# Fitting a helical minibinder to a ROK family regulator

A protein surface that mixes oily side chains with polar and charged ones poses a double problem. A binder must cover the nonpolar parts closely enough to displace water, yet compensate any polar group that it buries along the way. Here that surface belonged to a ROK family transcriptional regulator from Bacteroidaceae, possibly a single domain of it, and the binder was a 70-residue miniprotein. All structures and changes in binding described here came from a model that assessed predicted interfaces, and none was measured.

Target sequence: MRQQLLKEIELGSKSALVKKRIITHYIYNGSSTITDLSKELDLSIPTVTKFISEMCEDGYINDYGKLETSGGRHPSLYGLNPESGYFIGVDIKKFAVNIGLINFKGDMMELKMNIPYKFENTPEAMEELCRLISSFIKKTKVNTEKILNININISGRVNPESGYSFSQFNFSERPLAEVLTDNIGCQVCIDIYTRAITYGEYFQCCVKGEKKII

Starting binder: HEEEEEEEEEERERRREVRELRRLILYGPMMFMMSLFGDDEEDGEYIIAMYERMMERLEEEEEEEEEEEQ

Co-folded model of the target and the binder:
């Protein structure tokens, strides 16, 4: 199942839009007070307090407590819970697979390089891949409900001789991502490699290379 | 000398592969946010901010690892 926030967004809630802005604020700025967040989002303090309370209860946000350095009244700091969600990346090579896990802040929590794996466009190779990913997940000991996405990153064709394509692992009439999700028990995105590359290049053009060289 | 050069080359290759995997994994948060946002220009700003911050953390981790190796 997708995270609670994803479900709210699919329903088109205005509440979900505000929660997205709050997450983005904390990713960019780090922990802050409700007053700072209220100013940034141009929302009333009661409104922001309501959202922060909900997001703390849902586990997305931590109350990090008062500033420890002084006496007097101190507003609490709130920020992302880095353990509220995890992401897995799977890089499939011809004779190996690399798997890594990051937390919600992007910290590398677990890394396994050069896991032996022979890629072939066969049901057996797909099942072995699922087994390797599941074994990796078990070693991490994270709550699998908190694994928000497994991105299996493959550039189009791996090899002309193999004819391999993730979006076309066509052993059933079901989308491959659904088959892999059912086998692993966590949301898997195959088609995302192509979209990730596209958005990553757009991202680099907009953020780092504001001028492309022709 | 040749053994040292081979060990240095193997270590550089390992570090390069780890950096490539970290960059690949960091598209996970970006893809998560894209599933939330869609194609709107305002959504693009949120995705860019998220990716930029996570790339900064990757660079900080690489700097810390290099300092520890020295």

The model could not place the starting binder on the target with confidence. Each step was made on the best design so far and compared with it. Residues belong to the binder unless assigned to the target.

## Step 1: R57V

R57, in the second helix, had no assignable partner when it became valine. The substitution was predicted to be neutral and was dropped. V57 only grazed target K105 and G106, probably too little contact to anchor the binder.

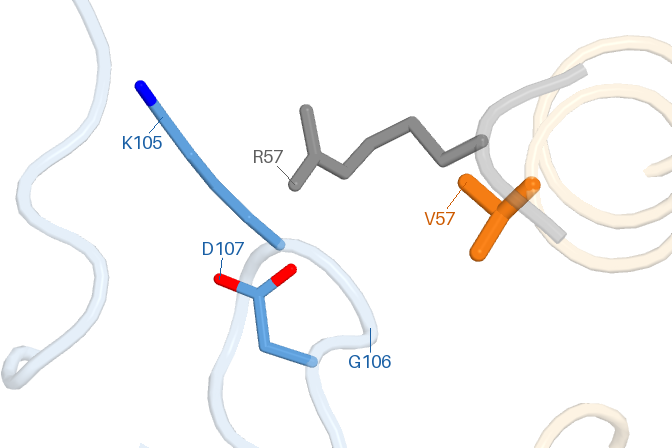
R57V near target K105, G106 and D107, with the old side chain gray, the new one orange and target residues blue. The close-ups each come from a single predicted structure, whose polar contacts are dashed; the text goes by what most predictions agree on, which may be fewer bonds.

## Step 2: L24N, M31Q and I48K

Polar residues replaced L24 and M31 in the first helix and I48 in the second, none of which had defined contacts. By the model, binding became neither more nor less likely, and the starting design stayed. N24 hydrogen-bonded to target D91, N151, N153 and the V90 backbone, and Q31 to target N149, while K48 found no lasting partner. Such bonds may only have repaid the cost of removing water from these groups.

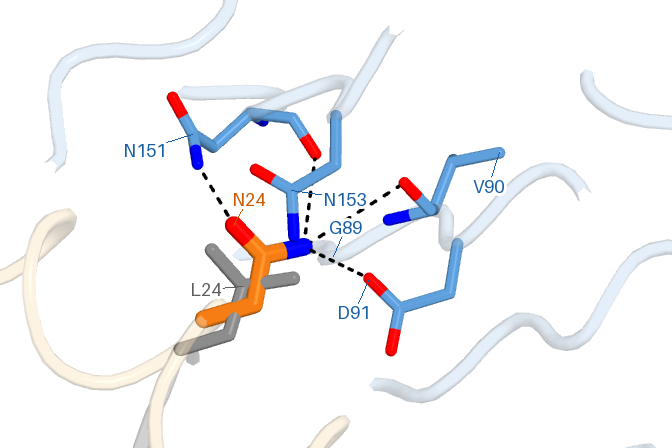
L24N among target G89, V90, D91, N151 and N153.

## Step 3: D39N

D39, a loop residue without an established partner, lost its charge by becoming asparagine. The prediction hardly moved, so the substitution was set aside. The binder's placement remained uncertain, leaving no contacts to interpret.

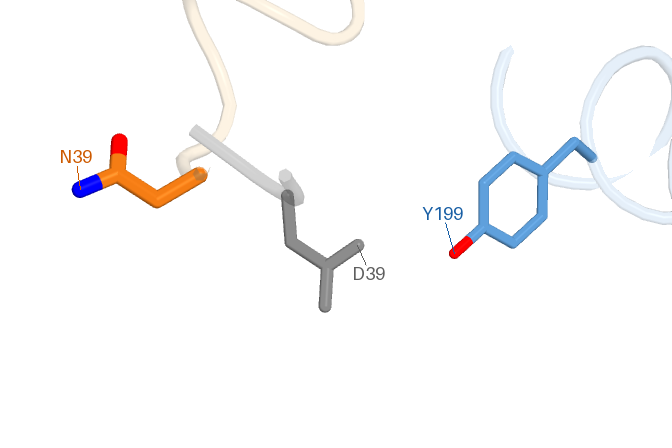
D39N with target Y199.

## Step 4: Y46F

This substitution removed the hydroxyl from Y46, a second-helix residue whose contacts were still undefined. It was predicted to be tolerated but was not kept. F46 lay against target T24, I27 and Y28, a plausible seat for an aromatic ring, though without evident benefit.

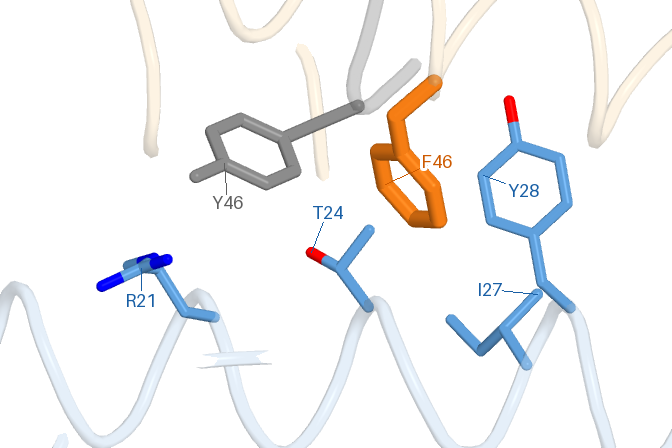
Y46F beside target R21, T24, I27 and Y28.

## Step 5: R22G, G28K and F37D

Three first-helix residues, all without known partners, changed together. The variant was less likely to bind, by the model, and was discarded. It had no reliable placement to explain the decline. Glycine can destabilize a helix, lysine demands room and aspartate removes an aromatic surface, but no single cause was isolated.

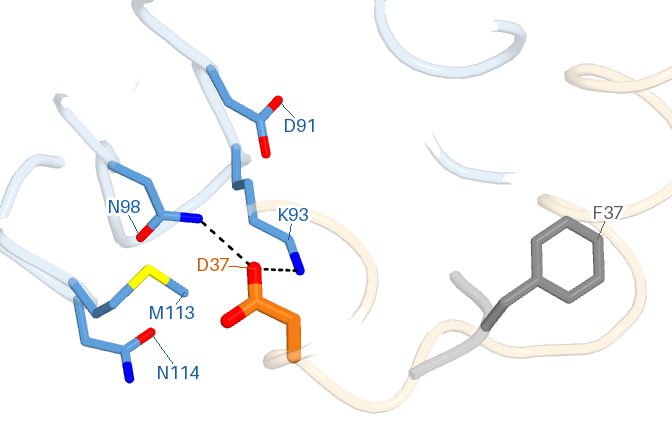
F37D with target D91, K93, N98, M113 and N114, the old binder overlaid on the new pose.

## Step 6: Y27R

Y27, in the first helix and likewise without defined contacts, became arginine. The modelled interface improved, and this variant became the best design so far. R27 formed a salt bridge with target D191. Pairing a long, positive side chain with that carboxylate probably helped fix the helix in place.

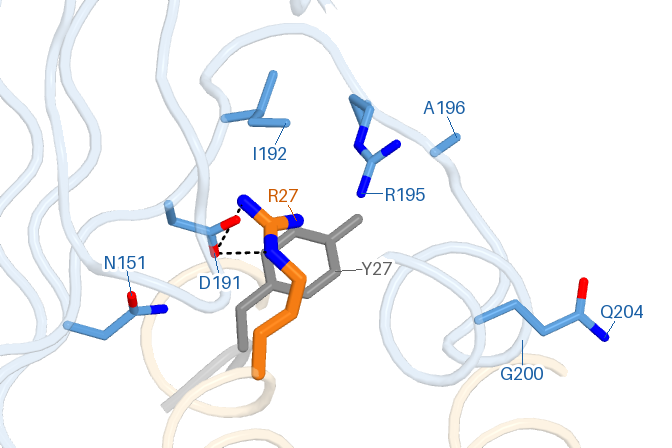
Y27R with target residues including N151, D191 and R195.

## Step 7: L24F, F37V and I47R

L24 rested on target V90, D91, N153 and D191, F37 touched target I9 and K20, and I47 had no stable partner. Replacing all three was predicted to be tolerated, without gain, and none was retained. F24 filled the same site, adding target G89 and I152, while V37 met target E10 instead. R47 hydrogen-bonded to target Y199 but approached the similarly charged target K20, so gains and losses may have cancelled.

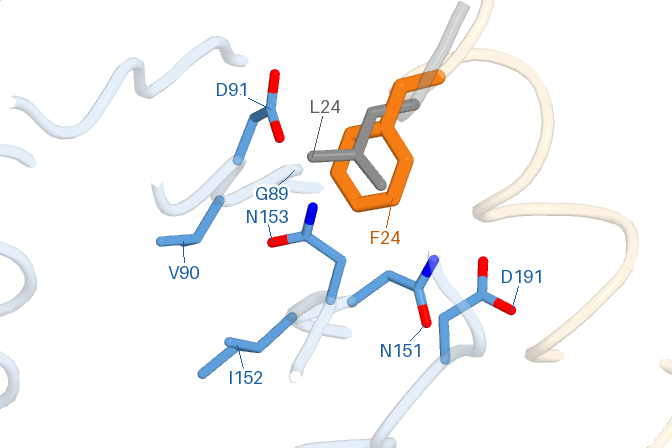
L24F with target residues including G89, V90, D91 and N153.

## Step 8: V18M

V18, on the first helix, touched target L111 and M113 before methionine replaced it. The modelled interface was about as good, and valine stayed. M18 contacted only target L111, suggesting that this hydrophobic patch had little use for extra length.

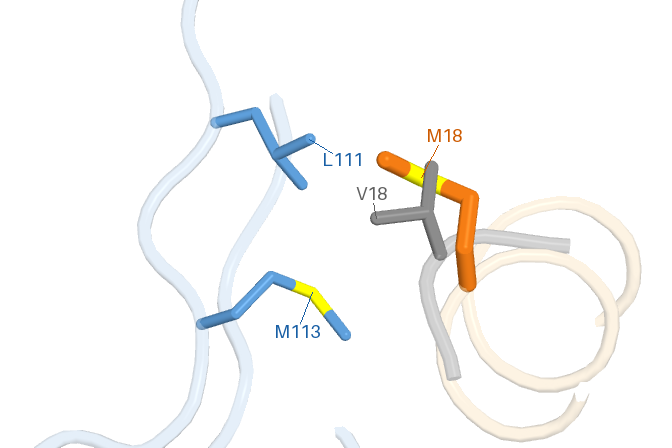
V18M beside target L111 and M113.

## Step 9: R14T, E41D and I47F

None of the three original residues engaged the target consistently. The variant was about as likely to bind, by the model, and was not carried forward. T14 and D41 remained unengaged, which probably explained their tolerance, and F47 reached target T24 to no apparent advantage.

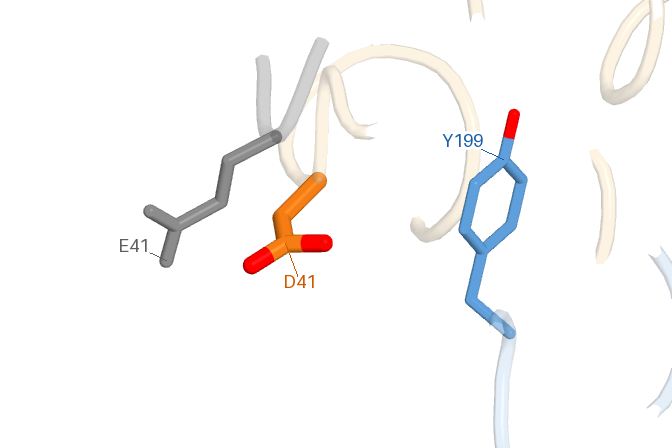
E41D with target Y199, the old binder superposed on the new pose.

## Step 10: Y46F

The tyrosine, now resting on target T24, was again exchanged for phenylalanine. The predicted effect was negligible, and Y46 remained. The binder shifted, bringing F46 against target I27 and Y28 and M33 against target I27. As in step 4, the hydroxyl appeared dispensable.

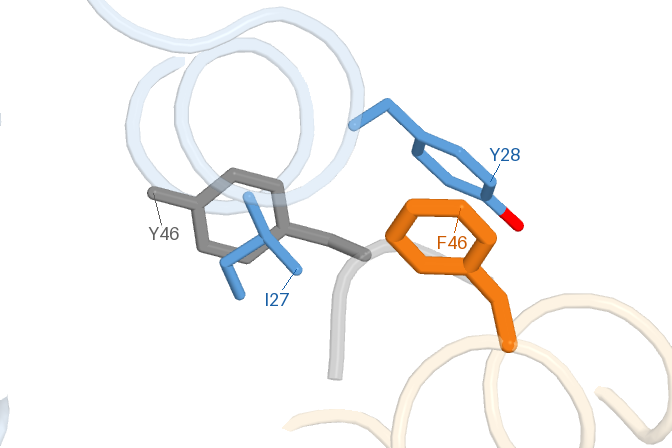
Y46F near target I27 and Y28, with the old binder laid over the new pose.

## Step 11: R27N, D40H and M50L

R27 held the salt bridge to target D191, whereas D40 and M50 had no persistent contacts. Together the substitutions were predicted to be tolerated, but they were not adopted. N27 hydrogen-bonded to target D191, L50 settled on target T24, H25 and Y28, and H40 stayed free. Either a neutral donor sufficed at position 27, or the new packing offset the lost charge pair.

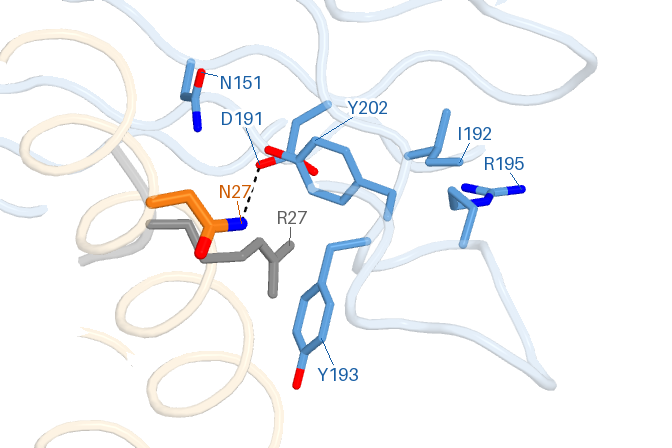
R27N with target residues including N151, D191 and Y193.

## Step 12: E17Y, Y51F and R53K

E17, in the first helix, only skimmed target M113 and N114, and Y51 and R53, in the second, had no regular partners. With all three replaced, the modelled interface deteriorated sharply, and the variant was rejected. The binder could no longer be placed confidently. The sparse original contacts did not explain so large a loss, nor could any one substitution be blamed.

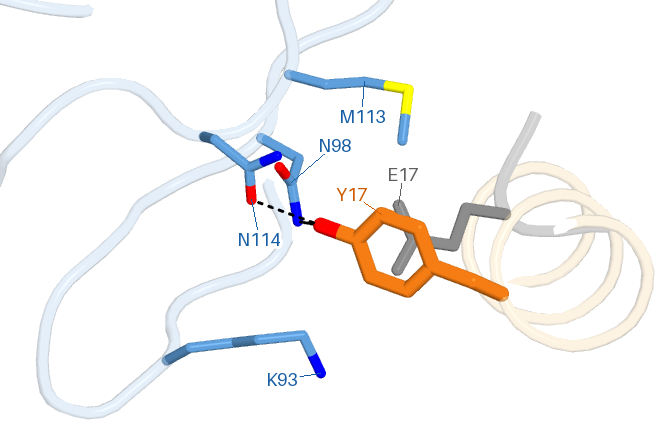
E17Y near target K93, N98, M113 and N114.

## Step 13: M50Y

Tyrosine replaced M50, which still made no dependable contact. Predicted binding was essentially unchanged, so methionine was kept. The binder moved and Y50 met target I27, but D43 lost its salt bridge to target K20 and Y46 left target T24. The rearrangement apparently traded contacts of similar worth.

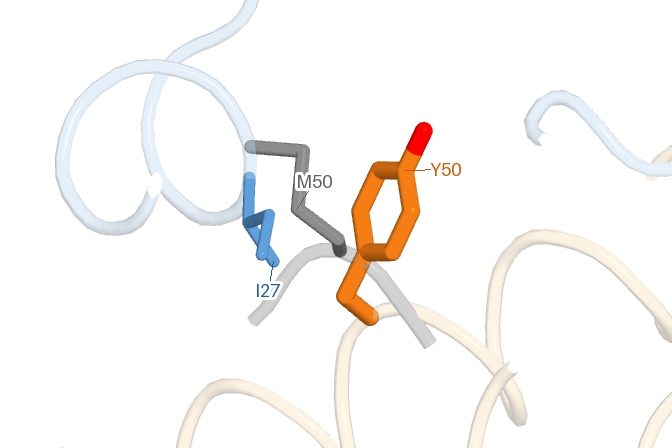
M50Y beside target I27, the old binder overlaid on the new pose.

## Step 14: P29M, L36V and A49T

In the first helix, P29 lay on target F87 and I102 and L36 on target L6, while A49 in the second had no firm partner. The variant was far more likely to bind, by the model, and became the best design so far.

In a shifted pose, M29 contacted target F87 and F104, V36 met target I9, and T49 reached target Y28. M33 gained target I27 and F104, and L21 gained target G89, although the salt bridge from D43 to target K20 was lost. Methionine restores the backbone hydrogen-bond donor that proline lacks, and its flexible side chain suits aromatic neighbours. That may have helped seat the helix, but the credit belonged to the three substitutions jointly.

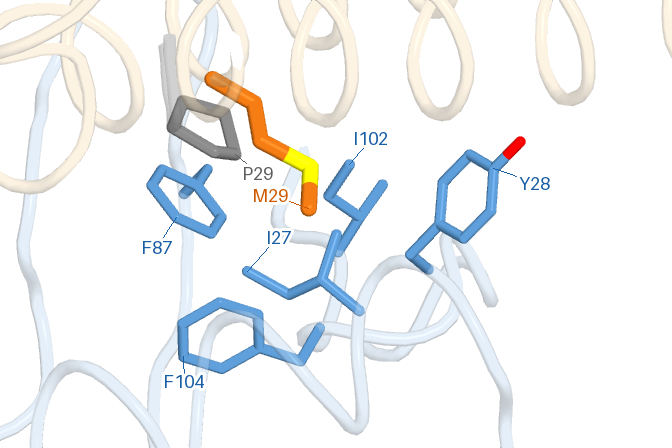
P29M with target I27, Y28, F87, I102 and F104.

## Step 15: L24I

L24 now touched target G89, V90, D91 and D191, with its backbone hydrogen-bonded to target N151. Isoleucine was predicted to be tolerated, though leucine was retained. I24 preserved the backbone bond and lay against target D91, N151 and N153. As with phenylalanine earlier, the site seemed to accept a different hydrophobic shape.

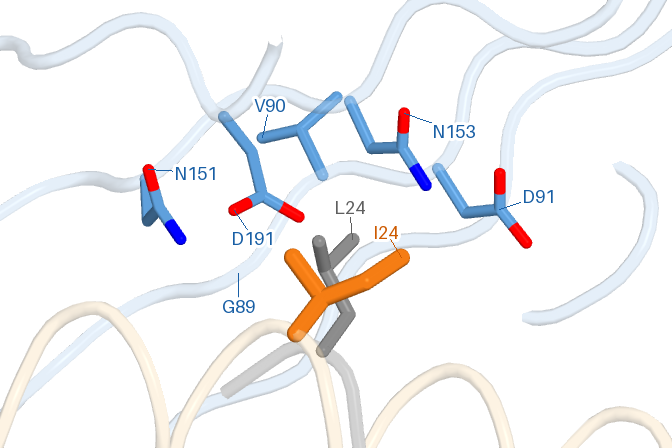
L24I with target residues including D91, N151 and N153.

## Step 16: Y51A

Y51, by now resting against target Y199, was shortened to alanine. This was predicted to be damaging, and tyrosine stayed. A51 still touched target Y199, but a methyl group probably offered a poor substitute for a ring. Y46 also lost target T24, and E20 came close to target D91, a potentially repulsive pairing that may have outweighed the new packing of R27 on target Y199 and Y202.

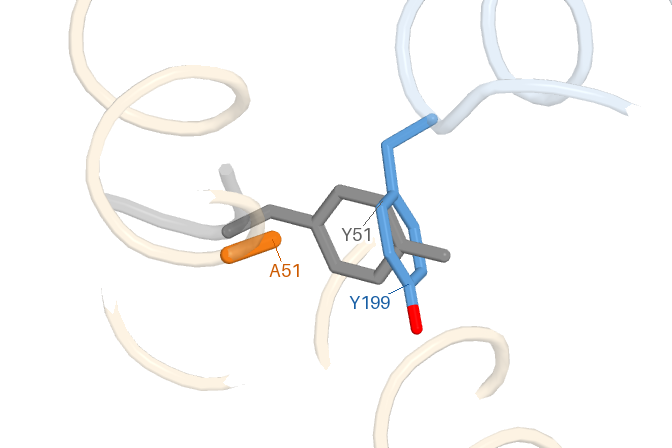
Y51A beside target Y199.

## Step 17: E17D

E17, in marginal contact with target K93, N98, M113 and N114, became the shorter aspartate. The modelled interface neither improved nor deteriorated, and glutamate remained. D17 still brushed target K93, N98 and M113, consistent with a peripheral position where the length of the acid mattered little.

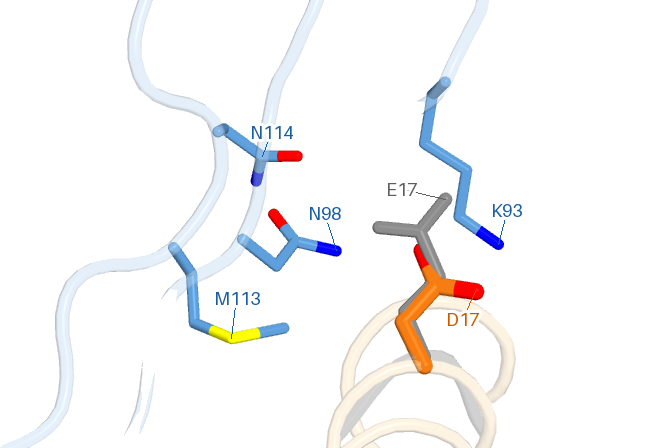
E17D near target K93, N98, M113 and N114.

## The resulting design

The best design overall was that of step 14, carrying Y27R, P29M, L36V and A49T. By the model it was far more likely to bind than the starting design, and its interface was predicted with confidence.

Final binder: HEEEEEEEEEERERRREVRELRRLILRGMMMFMMSVFGDDEEDGEYIITMYERMMERLEEEEEEEEEEEQ

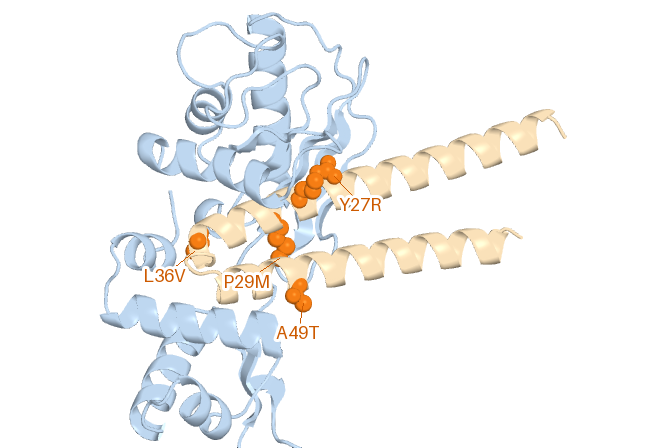
The final complex, with the target pale blue, the binder pale orange and side chains differing from the start as orange spheres.

## What the predictions favor

The predictions favored a hydrophobic first-helix face laid across the target's strands. L21, L24 and I25 covered the region around target G89, while I25, M29 and F32 converged on target F87, and M29 and M33 met target F104. V36 and F37 extended this face onto the target's helices. Position 24 accepted leucine, isoleucine or phenylalanine.

Polar contacts complemented this packing. Position 27 favored arginine over tyrosine opposite target D191, with asparagine tolerated alongside other substitutions. The backbones of L24 and G28 bonded to target N151 and N149, and D39 paired with target K20. On the second helix, Y46, T49 and M50 covered target T24, I27 and Y28, with either tyrosine or phenylalanine acceptable at 46. Position 51 preferred a tyrosine ring to alanine against target Y199.

The predictions argued against truncating Y51, and against two combinations whose members were never tested singly: R22G, G28K and F37D, and especially E17Y, Y51F and R53K. They also gave little reason to add contacts for their own sake, since many new ones left predicted binding unchanged.